Sixteen trials of a minibinder against a KaiC-like domain-containing protein

The target is a KaiC-like domain-containing protein from Candidatus Aenigmatarchaeota archaeon.

Target sequence: MDILHEGKNNLLIFLGTEDKYMPKIIEVLKSIDPKIKLCYVCVSTTYDDALSEFEFRGIKKKRLFFIDTLTSHYQKHRKTKTCMFVSSPANLNEIQDTMKKAIIEKGCKIVIFDSVSKLLTYTKPHSIIRLAHKIVIENTKTKTIFILLKSDNIPQEENKQLIKDLAMFADKVIDLDASLIL

Starting binder sequence: SREEKKKRLEKLRRILKNIAKKVMIAPMRKFREEHDDDDDDDEEMEKLRKPLMKIYDEIAEIIDKALDELLNQ

Structure prediction before any mutation:
């Protein structure tokens, strides 16, 4: 609901728990005007898995565009109009370039990055913070949502620093573990 | 302890619901693979999704009732 409010950086943080946050993201998506196109950046999951979850919960494929960072790293993928594939989740420059293409070519007004915390598996916090700054500078008309995880299964100290640094930069931090799903 | 029991049962609840969800998603995933990039298939997907979601909701309710009963023991 507040996701479309103007902010200085057009950057929101959704802070969640691994394995629990997706239903809450879907609730947020259902509250948004269905005409608004969304770009979903897949780092914690694949395009196929993310789309399956959204479709099962009633989010129409036509509202969505995906950037898949995982599939090409492990296997050959089919061509699709609904997804652009990045060669590796470690290639932050390619991710950024692909986000720009998707926003422009698909008319996406909202980008959800699922998840920024999982990038720590592949790269260092300072590179992720630099990516965040570039996204904010380049996407002045698009609202960006970073999903950050409280989770135990990623480098704990680096994740704490990442959350701290990004929270100071973001317009708002929303804790998804507050009961928004009934 | 009761707190440990509660944590274990909440973890089990999530696992069981995720398994049920994956089972219900499988036919939808197969349909999408057969009709990829067809924007007009949203209506046919919806006809498939609704009964599967209803089955999932019933299973999730059973899971919740059983685990809530165990927690109260």
């Amino acid at each position: 609901m507040d996701i479309l409010h103007e902010g200085k950086n057009n950057l929101l943080i959704f802070l969640g728990t691994e394995d629990k946050y997706m239903p809450k993201i879907i609730e947020v998506l259902k509250s948004i005007d269905p005409k608004i196109k969304l770009c979903y950046v897949c780092v914690s999951t694949t395009y196929d898995d993310a789309l399956s979850e959204f479709e099962f919960r009633g989010i129409k494929k036509k509202r969505l565009f995906f950037i898949d960072t995982l599939t090409s790293h492990y296997q050959k993928h089919r061509k699709t109009k609904t997804c652009m594939f990045v060669s590796s989740p470690a290639n932050l420059n390619e991710i950024q370039d692909t986000m720009k293409k998707a926003i422009i070519e698909k008319g996406c007004k909202i980008v959800i990055f699922d998840s920024v915390s999982k990038l720590l598996t592949y790269t260092k916090p300072h590179s992720i913070i630099r990516l965040a700054h570039k996204i904010v500078i380049e996407n002045t008309k698009t609202k960006t949502i970073f999903i950050l995880l409280k989770s135990d299964n990623i480098p704990q100290e680096e994740n704490k620093q990442l959350i701290k640094d990004l929270a100071m930069f973001a317009d708002k931090v929303i804790d998804l573990d507050a009961s928004l799903i009934l | 302890s009761r707190e440990e029991k509660k944590k274990r049962l909440e973890k089990l609840r999530r696992i069981l619901k995720n398994i049920a969800k994956k089972v219900m998603i499988a036919p939808m995933r197969k349909f999408r693979e057969e009709h990829d990039d067809d924007d007009d298939d949203d209506e046919e997907m919806e006809k498939l999704r609704k009964p599967l979601m209803k089955i999932y909701d019933e299973i999730a309710e059973i899971i919740d009732k059983a685990l809530d009963e165990l927690l109260n023991q």

Every structure described here was modelled, and every verdict on binding was calculated from such models; nothing was measured at the bench.

Trial 1 made the mutation p.Glu33Val in the binder's first helix. Glu33 had only a slight contact with the target's Arg78. The variant was predicted to be strongly deleterious, and the working design stayed as it was. The model gave no reliable placement for Val33. Valine removes a negative charge near a positive one, but so slight a contact does not account for so large a drop.

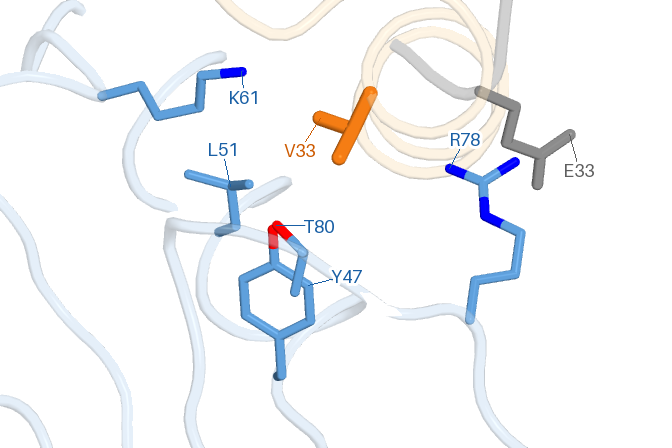
Binder mutation p.Glu33Val, with the old side chain in gray, the new one in orange and target residues Tyr47, Leu51, Lys61, Arg78 and Thr80 in blue, the variant being laid onto the earlier pose. The close-ups each come from a single predicted structure, whose polar contacts are dashed; the text counts only contacts that most of the models share.

Trial 2 combined p.Ile25Ala and p.Arg29Thr, also in the first helix. Ile25 rested against the target's Ser52 and Phe56, while Arg29 lay along Asp48, formed a salt bridge with Asp49 and hydrogen-bonded to Ser52. The pair scored far below the working design, which was kept. Neither new residue could be placed with confidence. Alanine offers less greasy surface and threonine carries no charge, so either loss may have contributed; the trial cannot separate them.

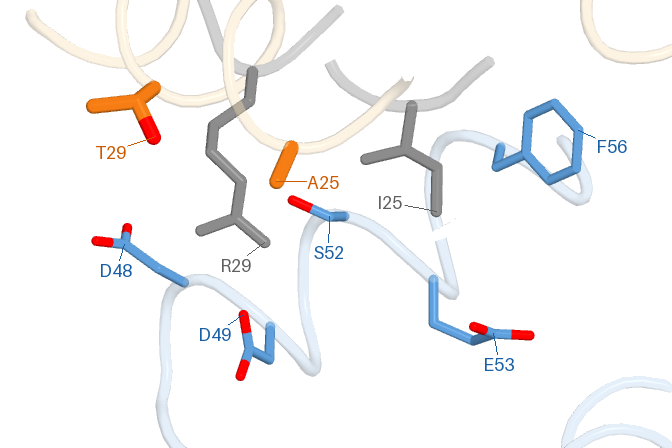
Binder mutations p.Ile25Ala and p.Arg29Thr, laid onto the earlier pose, near target residues Asp48, Asp49, Ser52, Glu53 and Phe56.

Trial 3 paired p.Lys21Met in the first helix with p.Glu46Lys in the second. Lys21 touched the target's Glu53 and Phe56, formed a salt bridge with Glu53 and sat near the like-charged Arg57. Glu46 formed a salt bridge with the target's Lys60. Together the mutations ranked worse, and neither was carried forward. Met21 lay against Phe56 and Arg57, but Lys46 held no lasting contact with the target. The binder's Arg14 gained a salt bridge with the target's Asp19, which did not make up the difference. The likely cost was the loss of two salt bridges, though their shares are unknown.

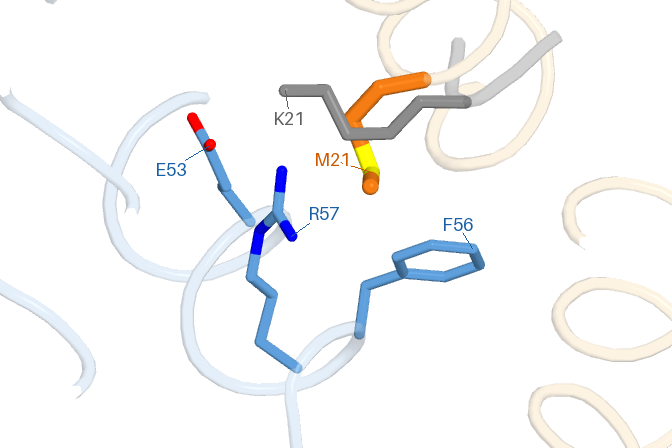
Binder mutation p.Lys21Met beside target residues Glu53, Phe56 and Arg57.

Trial 4 joined p.Met28Gln to p.Glu46Asp. Met28 lay against the target's Glu55 and Phe56, and Glu46 again held Lys60 through a salt bridge. The double variant was computed to be highly unfavorable, leaving the working design unchanged. No trustworthy pose emerged for either residue. A polar glutamine is probably a poor partner for Phe56, but aspartate, with its shorter side chain, changed at the same time, so the blame cannot be assigned here.

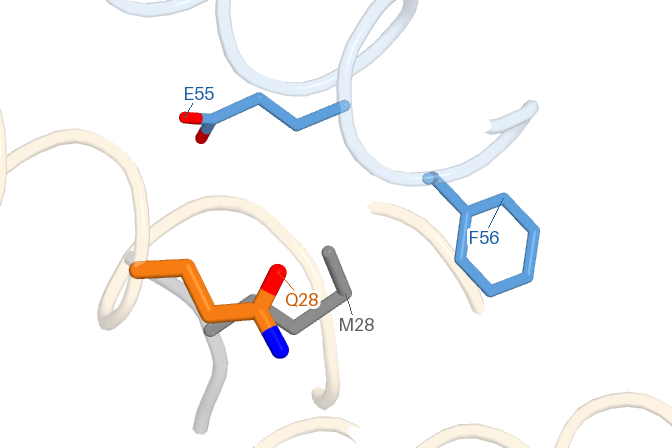
Binder mutation p.Met28Gln, laid onto the earlier pose, near target residues Glu55 and Phe56.

Trial 5 tested p.Arg49Glu in the second helix. The side chain of Arg49 hydrogen-bonded to the backbone of the target's Phe56 and lay against Phe56 and Gly58. This single mutation was expected to hurt binding badly, so arginine was retained. The model did not settle on a position for Glu49. Glutamate reverses the charge and is shorter, and it probably could not replace arginine's contacts.

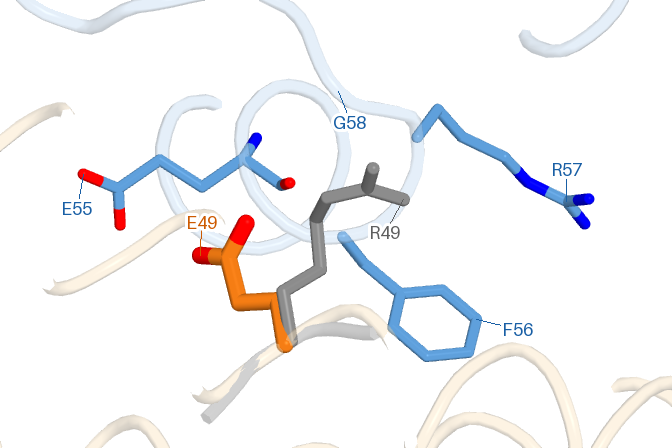
Binder mutation p.Arg49Glu, laid onto the earlier pose, with target residues Glu55, Phe56, Arg57 and Gly58.

Trial 6 returned to the same position with p.Arg49Asn, replacing the same hydrogen bond to the backbone of Phe56 and the same contacts with Phe56 and Gly58. It too ranked far worse, and Arg49 remained. Again the pose was too uncertain to interpret. Asparagine is polar but uncharged and much shorter than arginine, which suggests that polarity alone is not enough at this position.

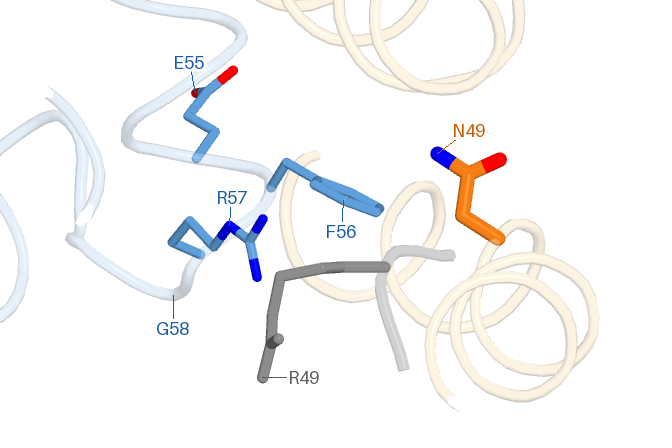
Binder mutation p.Arg49Asn, laid onto the earlier pose, with target residues Glu55, Phe56, Arg57 and Gly58.

Trial 7 brought together p.Arg29Asn and p.Glu33Asp. Arg29 touched Asp48, hydrogen-bonded to Ser52 and formed a salt bridge with Asp49, all on the target; Glu33 had its slight contact with Arg78. The combination scored well below the working design and was dropped. Asn29 kept the hydrogen bond to Ser52 but lost the other two contacts, and Asp33 had no lasting contact. The absence of arginine's charge beside two target aspartates is a plausible cause, although the change at position 33 may also have mattered.

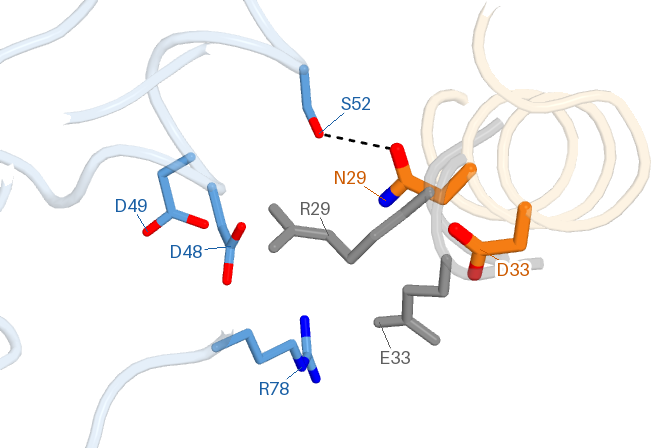
Binder mutations p.Arg29Asn and p.Glu33Asp near target residues Asp48, Asp49, Ser52 and Arg78.

Trial 8 made p.Tyr56Ile, near the end of the second helix, where the binder's Tyr56 lay against the target's Phe56. The mutation was predicted to be deleterious, though less severely than many others, and tyrosine stayed. Ile56 still touched Phe56. Elsewhere, the binder's Met24 lost its contact with Phe56, and Arg32 moved close to the like-charged Lys61. Isoleucine is greasy but not aromatic, so the loss of a ring facing Phe56 may explain part of the decline.

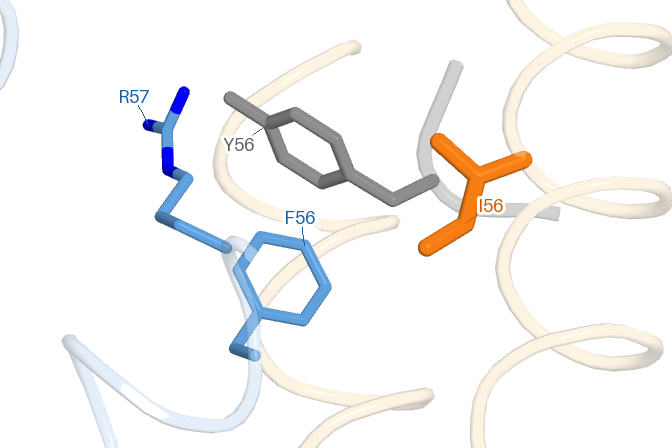
Binder mutation p.Tyr56Ile beside target residues Phe56 and Arg57.

Trial 9 coupled p.Arg32Lys with p.Glu46Asp. Arg32 was a busy residue: it hydrogen-bonded to Ser52 and to the backbone of Asp48, lay against Leu51 and formed a salt bridge with Glu55. Glu46 held Lys60. The pair was computed to be far less favorable, and the working design did not change. Neither residue was placed confidently. Lysine keeps the positive charge but has fewer hydrogen-bonding groups than arginine, which may matter at so crowded a site; the aspartate change leaves this unproven.

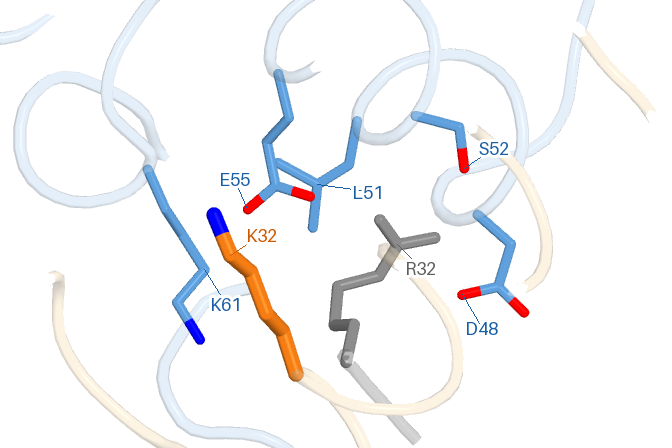
Binder mutation p.Arg32Lys, laid onto the earlier pose, with target residues Asp48, Leu51, Ser52, Glu55 and Lys61.

Trial 10 combined p.Arg14Leu in the first helix with p.Asp36Glu in the loop between the helices. Arg14 sat near the target's Lys20, a like charge, and Asp36 formed a salt bridge with Arg78. The pair was predicted to be beneficial, and both mutations entered the working design. Leu14 made a slight contact with Asp19. Glu36 kept the salt bridge with Arg78, added hydrogen bonds to Tyr47 and Thr80, and made a backbone hydrogen bond to Lys61. Relief of repulsion at position 14 and the longer acidic side chain at position 36 could each have helped, but they were not tested apart.

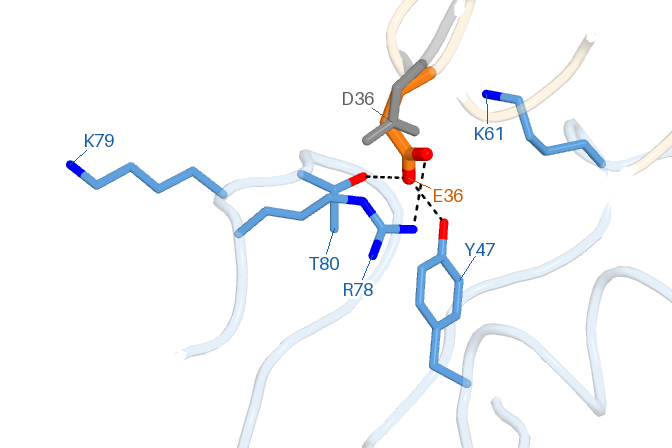
Binder mutation p.Asp36Glu among target residues Tyr47, Lys61, Arg78, Lys79 and Thr80.

Trial 11, built on that updated design, tried p.Lys21Val by itself. Lys21 still touched Glu53 and Phe56, with its salt bridge to Glu53 and the like-charged Arg57 nearby. The variant ranked far worse, so lysine was kept. Val21 had only a slight contact with Glu53. Valine is short and uncharged, and the loss of both the salt bridge and the contact with Phe56 is a reasonable explanation.

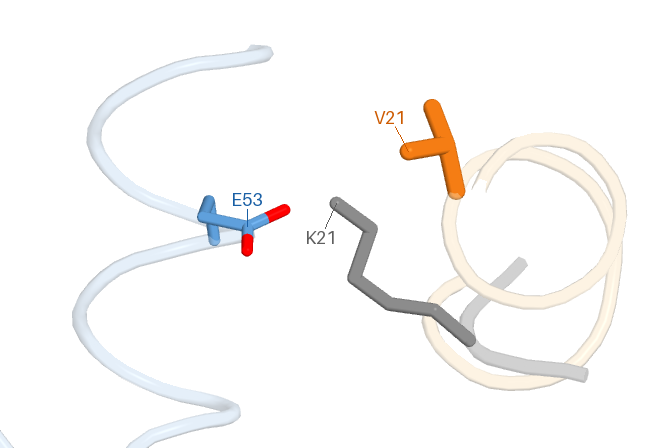
Binder mutation p.Lys21Val near target residue Glu53, with the old binder laid onto the new pose.

Trial 12 placed p.Lys21His alongside p.Met45Asn. Lys21 had the contacts just described, and Met45, in the second helix, made a slight contact with the target's Glu55. The double variant was expected to hurt binding severely, and neither mutation was kept. The model gave no dependable position for either residue. Histidine is shorter than lysine and often uncharged, so it may serve Glu53 less well, but the share due to Asn45 is unknown.

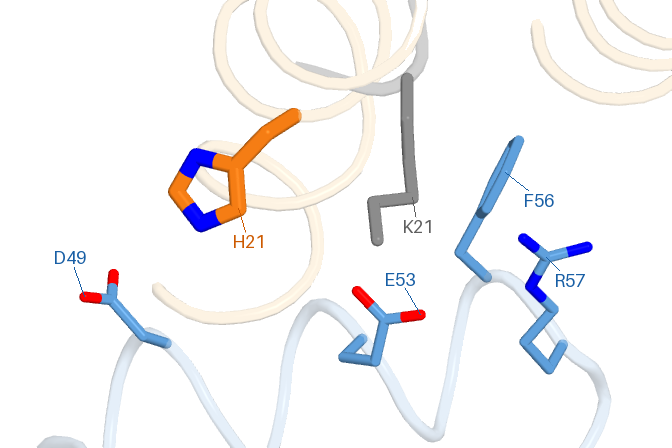
Binder mutation p.Lys21His, laid onto the earlier pose, near target residues Asp49, Glu53, Phe56 and Arg57.

Trial 13 introduced two tyrosines, p.Ile25Tyr and p.Glu46Tyr. Ile25 rested against the target's Ser52 and Phe56, and Glu46 formed its salt bridge with Lys60. The result scored far below the working design, which stood. Both tyrosines lacked a confident placement. Tyrosine may be too large for the site filled by Ile25, and at position 46 it gives up the negative charge facing Lys60; the two effects cannot be told apart.

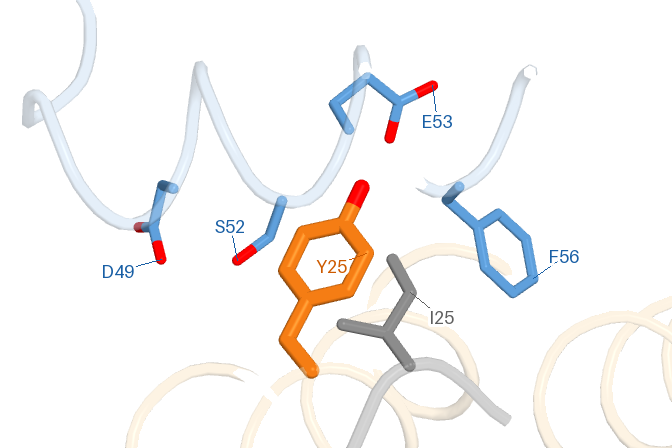
Binder mutation p.Ile25Tyr near target residues Asp49, Ser52, Glu53 and Phe56.

Trial 14 made a much gentler change at the same position, p.Ile25Leu, where isoleucine touched Ser52 and Phe56. It was computed to be unfavorable, though not drastically so, and isoleucine remained. Leu25 touched the same two target residues. The binder's Arg29 gained contacts with Ser52 but lost its contact with Asp48, and Asp37 lost a backbone hydrogen bond to Lys81. Leucine is as greasy as isoleucine but differently branched, so shape may matter here; the contacts alone do not settle it.

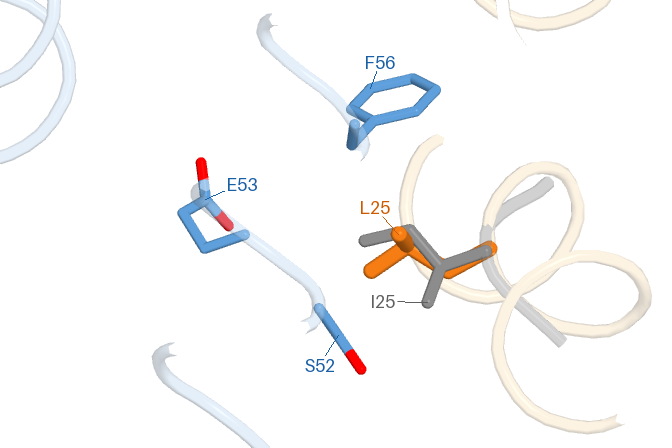
Binder mutation p.Ile25Leu beside target residues Ser52, Glu53 and Phe56.

Trial 15 made p.Met53Glu in the second helix. Met53 lay against the target's Phe56 and Arg57. The mutation ranked better and joined the working design. Glu53 kept both contacts and added a salt bridge with Arg57, and the binder's Asp57 gained one with the same arginine. The binder's Lys21 was no longer close to that like charge, while Asp37 lost its backbone hydrogen bond to Lys81. A negative charge facing Arg57 is the likeliest reason for the gain.

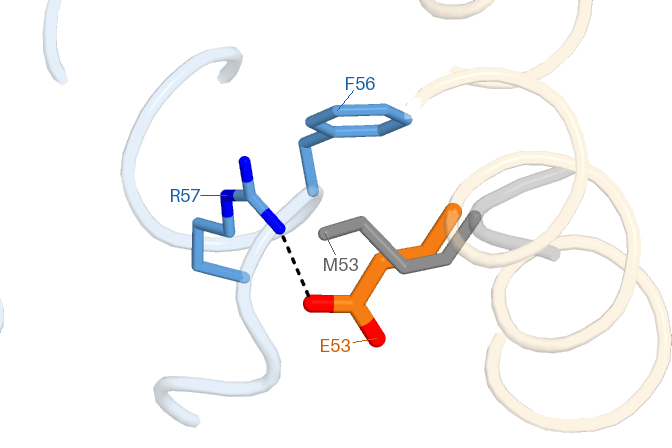
Binder mutation p.Met53Glu beside target residues Phe56 and Arg57.

Trial 16 tested p.Met28Gln alone, on the design now carrying Glu53. Met28 lay against the target's Glu55 and Phe56. The variant was predicted to be strongly deleterious, and methionine was kept. Gln28 had no lasting contact with the target, and the whole pose shifted: Lys21 exchanged its salt bridge with Glu53 for one with Asp49, and Arg29 lost its own with Asp49. Replacing a greasy side chain with a polar one beside Phe56 probably weakened the anchoring.

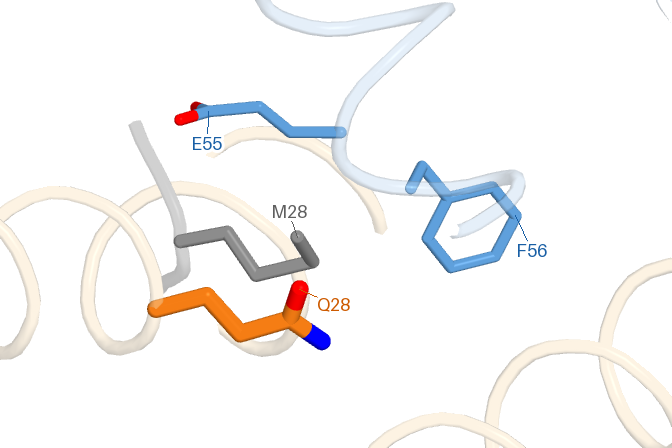
Binder mutation p.Met28Gln near target residues Glu55 and Phe56.

The best design overall was therefore the one reached in trial 15, carrying p.Arg14Leu, p.Asp36Glu and p.Met53Glu. It is computed to be far more favorable than the starting binder, with a confidently modelled interface.

Final binder sequence: SREEKKKRLEKLRLILKNIAKKVMIAPMRKFREEHEDDDDDDEEMEKLRKPLEKIYDEIAEIIDKALDELLNQ

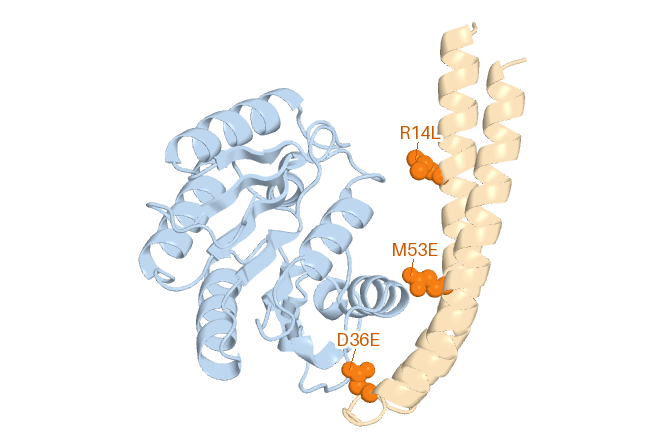
The whole final complex, with the target in pale blue, the binder in pale orange and the side chains that differ from the start shown as orange spheres.

For this target, the predictions favor a binder that surrounds Phe56 with greasy and aromatic side chains and meets the nearby charges with opposite ones. Around Phe56, the binder's Met24, Ile25, Met28 and Tyr56 form the core. Glutamine at position 28 was strongly disfavored on its own, and isoleucine at position 56 was moderately so. At position 25, even leucine scored lower; alanine and tyrosine fared much worse, but only alongside other mutations.

Positive side chains suit the positions facing the target's acidic residues. Lys21 pairs with Glu53, and valine there was clearly disfavored. Arg29 pairs with Asp49 and Arg32 with Glu55, though their replacements were tested only in pairs. Arg49 reaches the backbone of Phe56, and neither glutamate nor asparagine was a predicted substitute.

Negative side chains suit the basic patch. Glu53 pairs with Arg57, the clearest single gain. Glu36 meets Lys61 and Arg78, and its benefit is shared with Leu14, which removed a positive charge near Lys20. Glu46 faces Lys60, but every change there came with another, so its importance remains open. Glu33 is best left alone, for reasons the contacts do not reveal. The changes to avoid are polar residues against Phe56, short or uncharged replacements for Lys21 and Arg49, and like charges set against the target's own.